The starting design is a nanobody, a single antibody domain of 126 residues that normally grips its target with three loops, CDR1, CDR2 and CDR3. Its target is a tetratricopeptide repeat protein from Cyanophyceae, the cyanobacteria; the stretch used here may be one domain of a longer protein. Repeats of this family fold as pairs of packed helices joined by short turns, so a binder meets helix faces, with their mix of polar and greasy side chains, and the loops between them.

All structures and all binding outcomes here come from a prediction model; nothing has been measured in an assay.

How the starting design sits is an open question, because the model does not settle on a placement for it. Until that changes, we can say where a residue lies in the nanobody but not what it touches. Each design below is one swap made on the parent, meaning the best design so far. Residues are numbered straight along each chain, not by an antibody scheme.

Target sequence: MKGKVLTGLGELSQLQNDYETAFSYHTQAIAILEKLGAKCDLAEAYYQLGLTYQETGELAQSQDDFNRAIKLWEQINAPKQMARVRESIKK
Starting binder sequence: QVQLQESGGGLVQAGGSLRLSCAASGNISSLKAVGWYRQAPGKERELVASIYSGGVLNYADSVKGRFTISRDNAKNTVYLQMNSLKPEDTAVYYCAARRRGSPYYSGNPLDFYDYWGQGTQVTVSS

Structure prediction before any mutation:
Amino acid sequence: MKGKVLTGLGELSQLQNDYETAFSYHTQAIAILEKLGAKCDLAEAYYQLGLTYQETGELAQSQDDFNRAIKLWEQINAPKQMARVRESIKK
Amino acid sequence: QVQLQESGGGLVQAGGSLRLSCAASGNISSLKAVGWYRQAPGKERELVASIYSGGVLNYADSVKGRFTISRDNAKNTVYLQMNSLKPEDTAVYYCAARRRGSPYYSGNPLDFYDYWGQGTQVTVSS
């Protein structure tokens, strides 16, 4: 519950170009979701963090977080979500 | 550790220009982000501009088109060029930096930064 809301706040902050706030929300979300073992929501949080790094031009960190999202969605057999990440990598 | 020292503040007439400098004691290229924040009396510290290690720039709407952030890696310095200054720009201006690999924290953007300078006063008279 709290972790998914924080991911949503990070997305909103990113749309407003408030990257500092976006980073903070996504990292808080990851901490909570990791503790809960919520693999699908955790993958989404890593994906969104990767997008934020992509927006700031920090491509190595972006790739690391995209890979973490892919691994998590792979574990739960979510090919549509994995495809979404691969589409973002092309940008 | 990184120490940040601001300079270039002062008193200027409305419509004037100032250039703020933020000199870093460490290698500025090892920093993930450097930002300028400002705080007017009785107000919260607010973002003015930031530059990320990937080269992306971000500006507050209130300064867009008037202020420019830039980085000189050879001089280990980040600049804020402030043009067309208004009385509303009067504040203490702070330089802040985030190191690579810094731990995560709350949703407060001020907690994003690991190092803060002591601030430099900018006063814009009408």

### Design 1: K32→L

K32 sits in the binder's CDR1, and its partners on the target are unknown. The swap trades a long, positively charged side chain for a mid-sized greasy one.

After K32→L, the predicted affinity for the target is about the same, so the parent keeps K32. The leucine has no trustworthy placement either, and the structure offers no explanation. At most, the charge does not seem essential here.

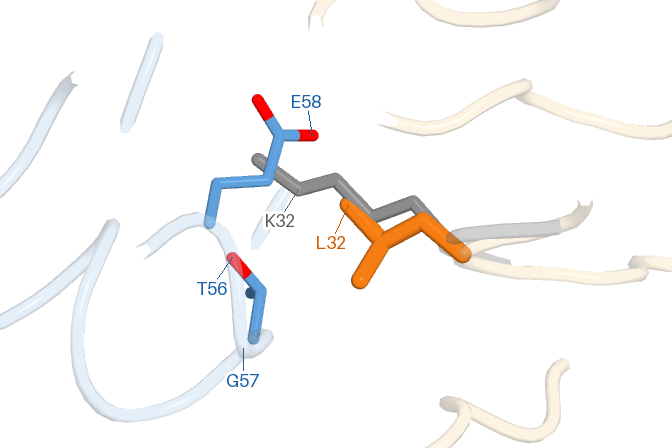
Close-up of K32→L, with the old side chain in gray, the new one in orange and the target's T56, G57 and E58 in blue. The close-ups each come from a single predicted structure, whose polar contacts are dashed; a bond that most other predictions lack is treated as absent in the text.

### Design 2: F112→R

F112 lies late in CDR3, the binder's longest loop. Its contacts are unresolved in the parent. Arginine replaces a flat aromatic ring with a long, flexible, charged chain.

The binder bearing F112→R is predicted to stick to the target worse than the parent, which stays unchanged. No reliable contacts appear for R112. Losing the aromatic ring is a reasonable suspect, though only a suspect without a settled interface.

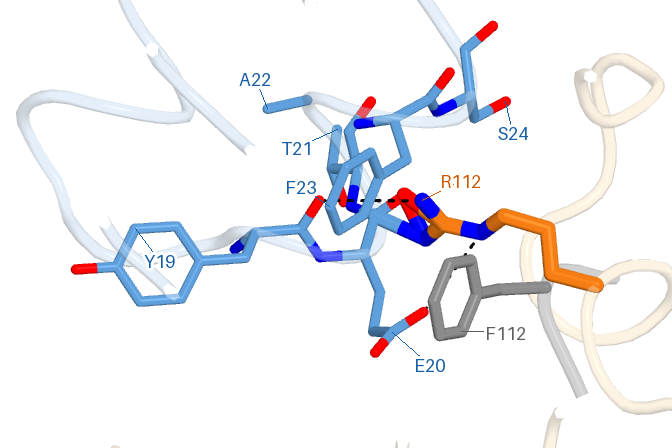
Close-up of F112→R, with the target's Y19, E20, T21, A22, F23 and S24 drawn.

### Design 3: Y52→E

Y52 is in CDR2, again with no dependable view of its neighbors. Glutamate removes the ring and brings in a negative charge.

Per the model, Y52→E probably impairs recognition of the target, and the parent retains Y52. Where E52 ends up is just as uncertain. The result fits a position that wants an aromatic side chain, but the contacts cannot confirm it.

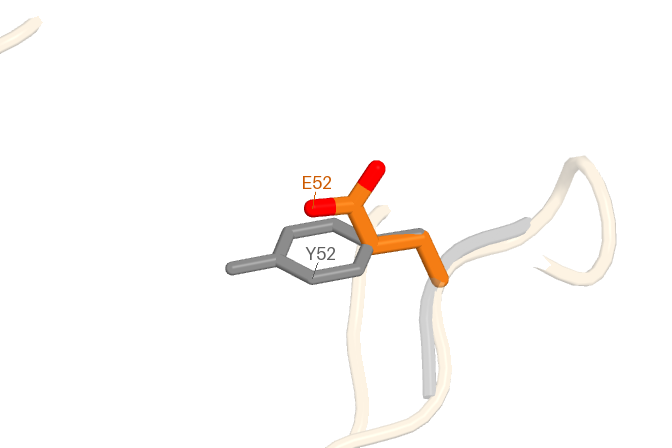
Close-up of Y52→E; no target residue is close enough to be drawn.

### Design 4: S50→D

S50 is at the start of CDR2, a small polar residue whose partners are not yet visible. Aspartate is a little larger and negatively charged.

The sequence containing S50→D is predicted to bind the target more loosely, so S50 stays in the parent. The model gives no firm placement for D50. An added negative charge may be unwelcome here, but nothing in the structure shows what it would be near.

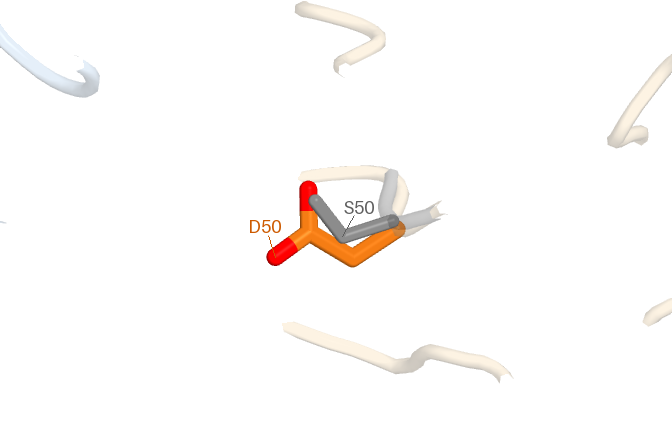
Close-up of S50→D; no target residue is close enough to be drawn.

### Design 5: G107→D

G107 is in the middle of CDR3. Glycine has no side chain, so it can offer a target only its backbone, and what it does in the parent is unclear. Aspartate adds a short, charged side chain.

The verdict on G107→D is essentially unchanged predicted binding, and the parent is kept as it was. D107 shows no dependable contacts, so the structure does not say why. The position does appear to tolerate a side chain.

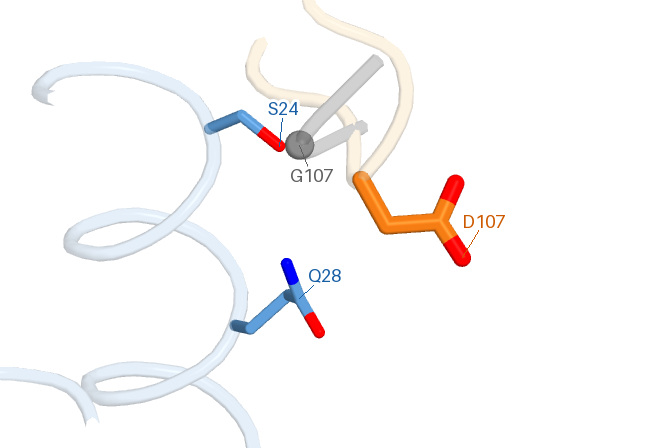
Close-up of G107→D, with the target's S24 and Q28 drawn.

### Design 6: F112→H

This swap returns to F112 in CDR3, its surroundings still unresolved. Histidine is smaller and more polar than phenylalanine, but it keeps a flat aromatic ring.

Predicted effect on affinity, F112→H: none to speak of. The parent keeps F112. H112 is not confidently placed, but set beside the arginine result, the outcome is consistent with a ring being the feature that counts.

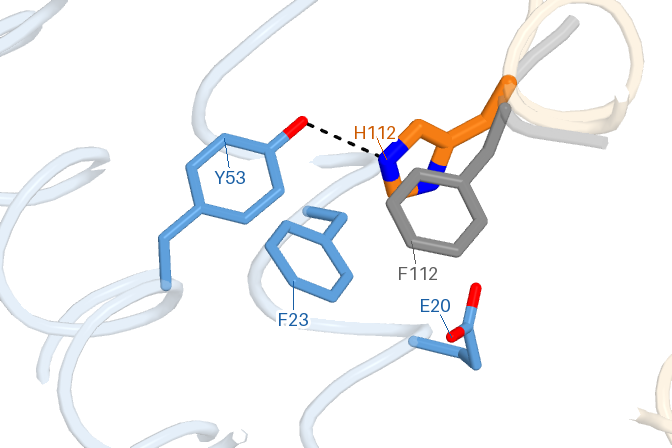
Close-up of F112→H, with the target's E20, F23 and Y53 drawn.

### Design 7: Y52→R

Back in CDR2, Y52 still has no visible partners. Arginine is long like tyrosine, but positively charged and not aromatic.

After Y52→R, the predicted affinity for the target is lower, and Y52 remains in the parent. The new side chain has no reliable position. Since glutamate also did worse, the sign of the charge is unlikely to be the whole story; the missing ring is common to both.

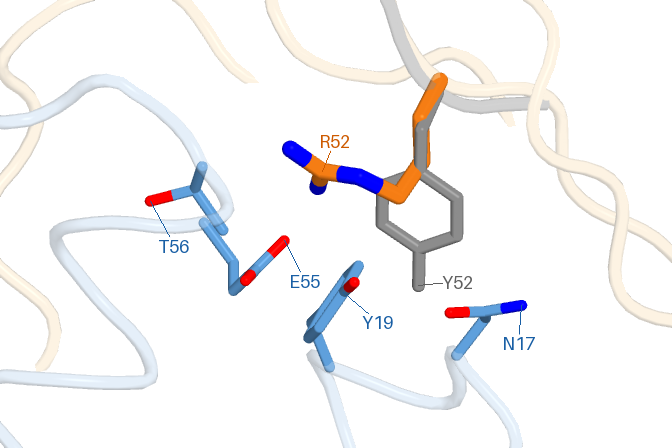
Close-up of Y52→R, with the target's N17, Y19, E55 and T56 drawn.

### Design 8: Y52→N

The same CDR2 tyrosine now becomes asparagine, which is polar, uncharged and much smaller.

The binder bearing Y52→N is predicted to stick to the target less well than the parent, which again stays put. N52's contacts are unresolved. With charge out of the picture, loss of the ring remains the simplest inference.

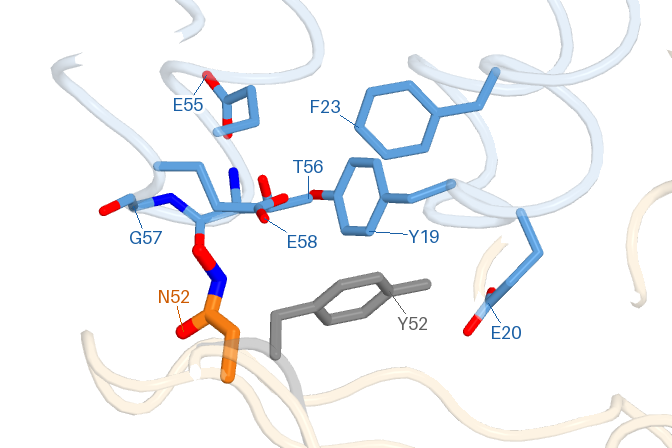
Close-up of Y52→N, with the target's Y19, E20, F23, E55, T56, G57 and E58 drawn.

### Design 9: G107→Y

G107 in CDR3, whose contacts could not be read in the parent, now gains a large aromatic side chain that also carries a hydroxyl.

Per the model, G107→Y probably enhances recognition of the target, and Y107 is carried forward in the new parent. Contacts can now be read: the backbone of Y107 hydrogen-bonds to the target's S24, while its side chain lies against T27 and Q28 on a target helix. The likely gain is surface that glycine could not cover and that aspartate, small and charged, did not exploit.

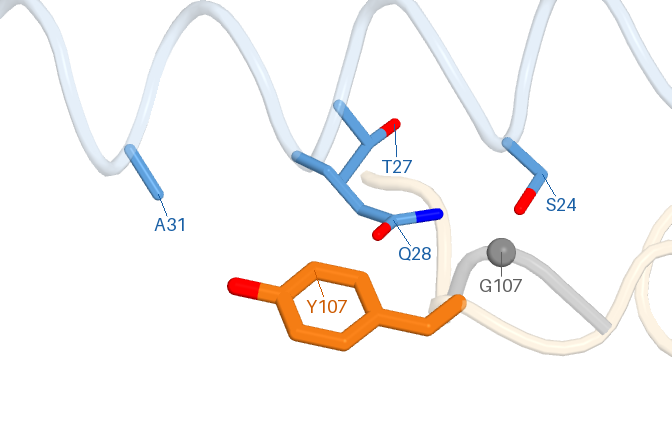
Close-up of G107→Y, with the target's S24, T27, Q28 and A31 drawn.

### Design 10: F112→R

The arginine swap is repeated in the new parent, where F112's role is visible: its ring rests against the target's E20 and F23.

The sequence containing F112→R is predicted to bind the target more loosely, and F112 is retained. R112 has no settled contacts. A positive charge near E20 might sound attractive, but it apparently does not repay the loss of aromatic packing against F23.

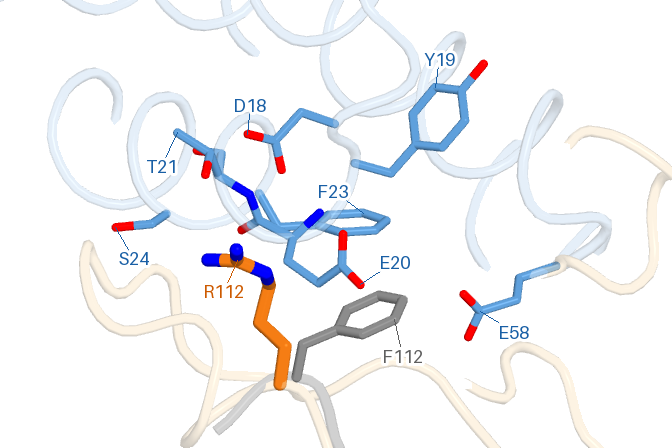
Close-up of F112→R in the newer parent, with the target's D18, Y19, E20, T21, F23, S24 and E58 drawn.

### Design 11: Y52→S

Y52 in CDR2 can now be read as well. It packs against the target's Y19, E20 and T56 and hydrogen-bonds to E20. Serine keeps a hydroxyl but discards the ring.

The verdict on Y52→S is sharply reduced predicted binding, so the parent keeps Y52. S52 makes no contact the model is sure of. Serine is too small to fill the space the ring occupied, which probably accounts for much of the loss.

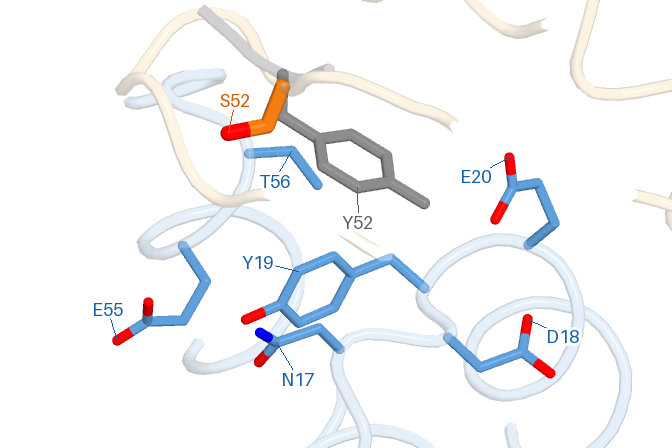
Close-up of Y52→S, with the target's N17, D18, Y19, E20, E55 and T56 drawn.

### Design 12: K32→F

In the current parent, K32 of CDR1 lies against a single target residue, E58. Phenylalanine gives up the charge for a broad greasy ring.

Predicted effect on affinity, K32→F: strongly beneficial. F32 joins the parent. It now packs against the target's F23, Y53, T56, G57 and E58. Nearby, the binder's S53 gains a hydrogen bond to the backbone of G57 and N58 gains one to E20, although R98 loses its salt bridge with E58. The likely driver is the ring's contact with the target's own aromatics, F23 and Y53.

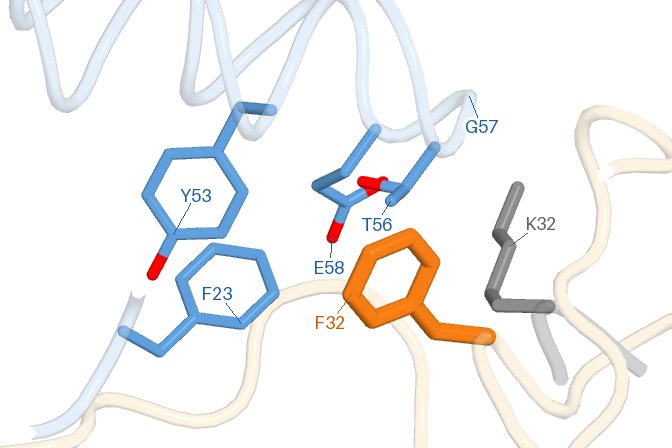
Close-up of K32→F, with the target's F23, Y53, T56, G57 and E58 drawn.

### Design 13: Y52→F

The parent's Y52 still packs against the target's Y19, E20 and T56 and hydrogen-bonds to E20. Phenylalanine keeps the ring and drops only the hydroxyl.

After Y52→F, the predicted affinity for the target is higher, and F52 is carried forward. The hydrogen bond to E20 goes, but all three packing contacts remain. The binder's V56 also picks up contact with E55, and the backbone of Y107 bonds to Q28. It seems the ring matters here and the hydroxyl can be spared.

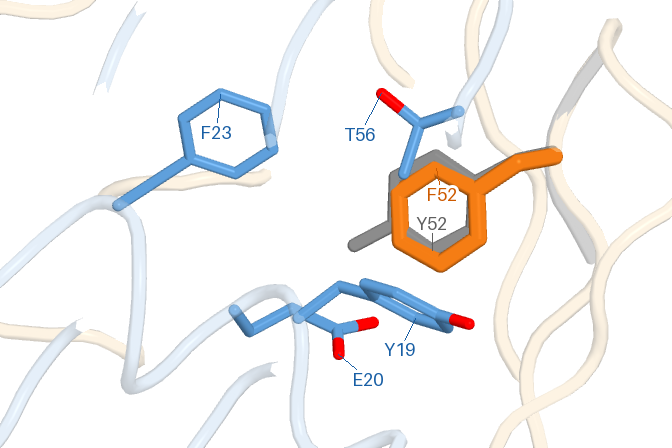
Close-up of Y52→F, with the target's Y19, E20, F23 and T56 drawn.

### Design 14: S53→P

S53, next along CDR2, uses its side chain to hydrogen-bond to the target's backbone at T56 and G57. Proline has no hydroxyl and is far more rigid.

The binder bearing S53→P is predicted to stick to the target far worse than the parent, which keeps S53. P53 only grazes T56. The binder's F32 loses F23 and Y53, and R100 loses its bond to the backbone of G57. Proline cannot replace the serine's hydrogen bonds, a probable cause of at least part of the damage.

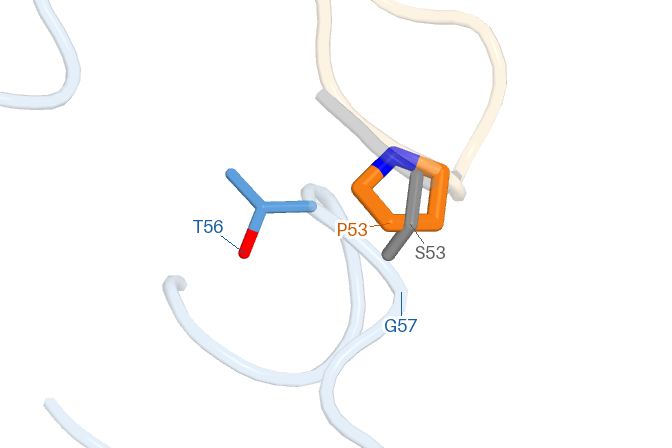
Close-up of S53→P, with the target's T56 and G57 drawn.

### Design 15: S50→L

S50 can now be seen hydrogen-bonding to the target's E20. Leucine is bulkier and cannot form that bond with its side chain.

Per the model, S50→L probably impairs recognition of the target, and by a wide margin. S50 stays. L50 has no dependable contacts. The likely problem is a greasy side chain facing a charged partner; aspartate, which did worse earlier, would instead bring a second negative charge towards E20.

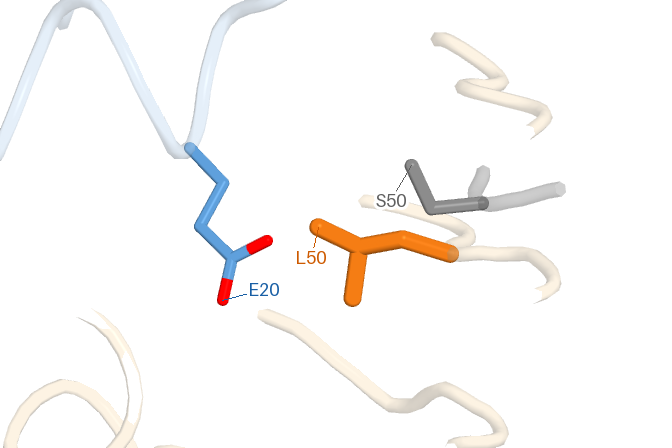
Close-up of S50→L, with the target's E20 drawn.

### Design 16: P103→R

P103 in CDR3 makes no lasting contact with the target in the parent. Arginine could reach out from there with a positive charge.

The sequence containing P103→R is predicted to bind the target with nearly unchanged tightness, so the parent keeps P103. R103 does form a salt bridge with the target's D65, but it also sits close to the like-charged R68, and the binder's F32 loses its packing on Y53. These effects may roughly cancel.

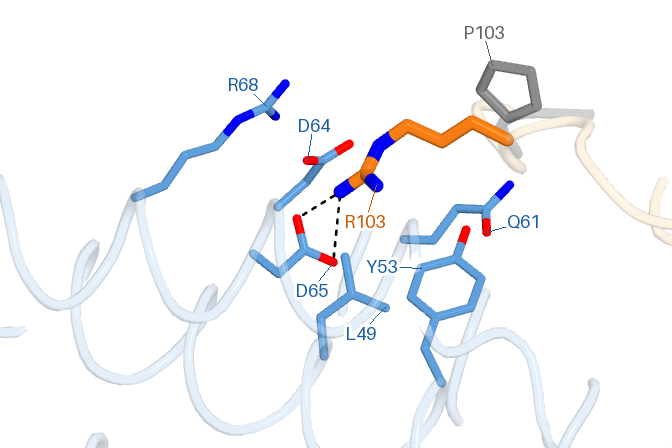
Close-up of P103→R, with the target's L49, Y53, Q61, D64, D65 and R68 drawn.

### Design 17: Y104→T

Y104, the next residue in CDR3, packs against the target's F23 and S24. Threonine is much smaller and has no ring.

The verdict on Y104→T is reduced predicted binding, and Y104 is kept. T104 makes no lasting contact with the target. The binder's N58 gains a hydrogen bond to D18, but that evidently does not make up for the lost aromatic packing.

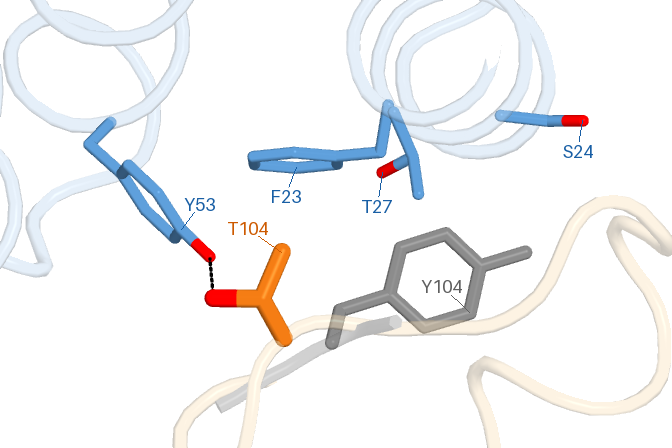
Close-up of Y104→T, with the target's F23, S24, T27 and Y53 drawn.

### The best design and what this target wants

The overall best is the parent that emerged from design 13, carrying G107→Y, K32→F and Y52→F. It is predicted to bind far better than the starting design, and the model is now confident of its interface.

Final binder sequence: QVQLQESGGGLVQAGGSLRLSCAASGNISSLFAVGWYRQAPGKERELVASIFSGGVLNYADSVKGRFTISRDNAKNTVYLQMNSLKPEDTAVYYCAARRRGSPYYSYNPLDFYDYWGQGTQVTVSS

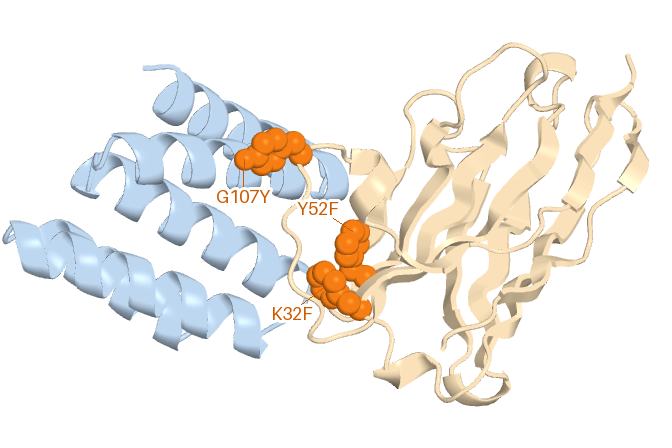
The whole final complex, with the target in pale blue, the binder in pale orange and the side chains that differ from the start as orange spheres.

The predictions favor aromatic side chains where the binder meets the target's F23 and the helix and loop residues around it. At 32, phenylalanine is strongly favored over lysine; leucine made no difference, though it was tried in the earlier parent. At 52, a ring is needed, and phenylalanine beats tyrosine; charged or small polar replacements all do worse. At 112, keep phenylalanine and avoid arginine; histidine looked tolerable, but only before the interface was resolved. At 104, tyrosine is preferred to threonine, and at 107 tyrosine adds useful cover over T27, Q28 and A31.

Between these rings, the predictions favor small polar residues. Serine at 50 suits the target's E20, where neither added negative charge nor greasy bulk is welcome. Serine at 53 reaches the target's backbone at T56 and G57, and proline there is costly. Position 103 is more forgiving, but a new salt bridge brought no clear benefit.

The binder's V56, N58, R100, P109 and Y113 also touch the target in the final model. None was varied, so their importance remains an open question.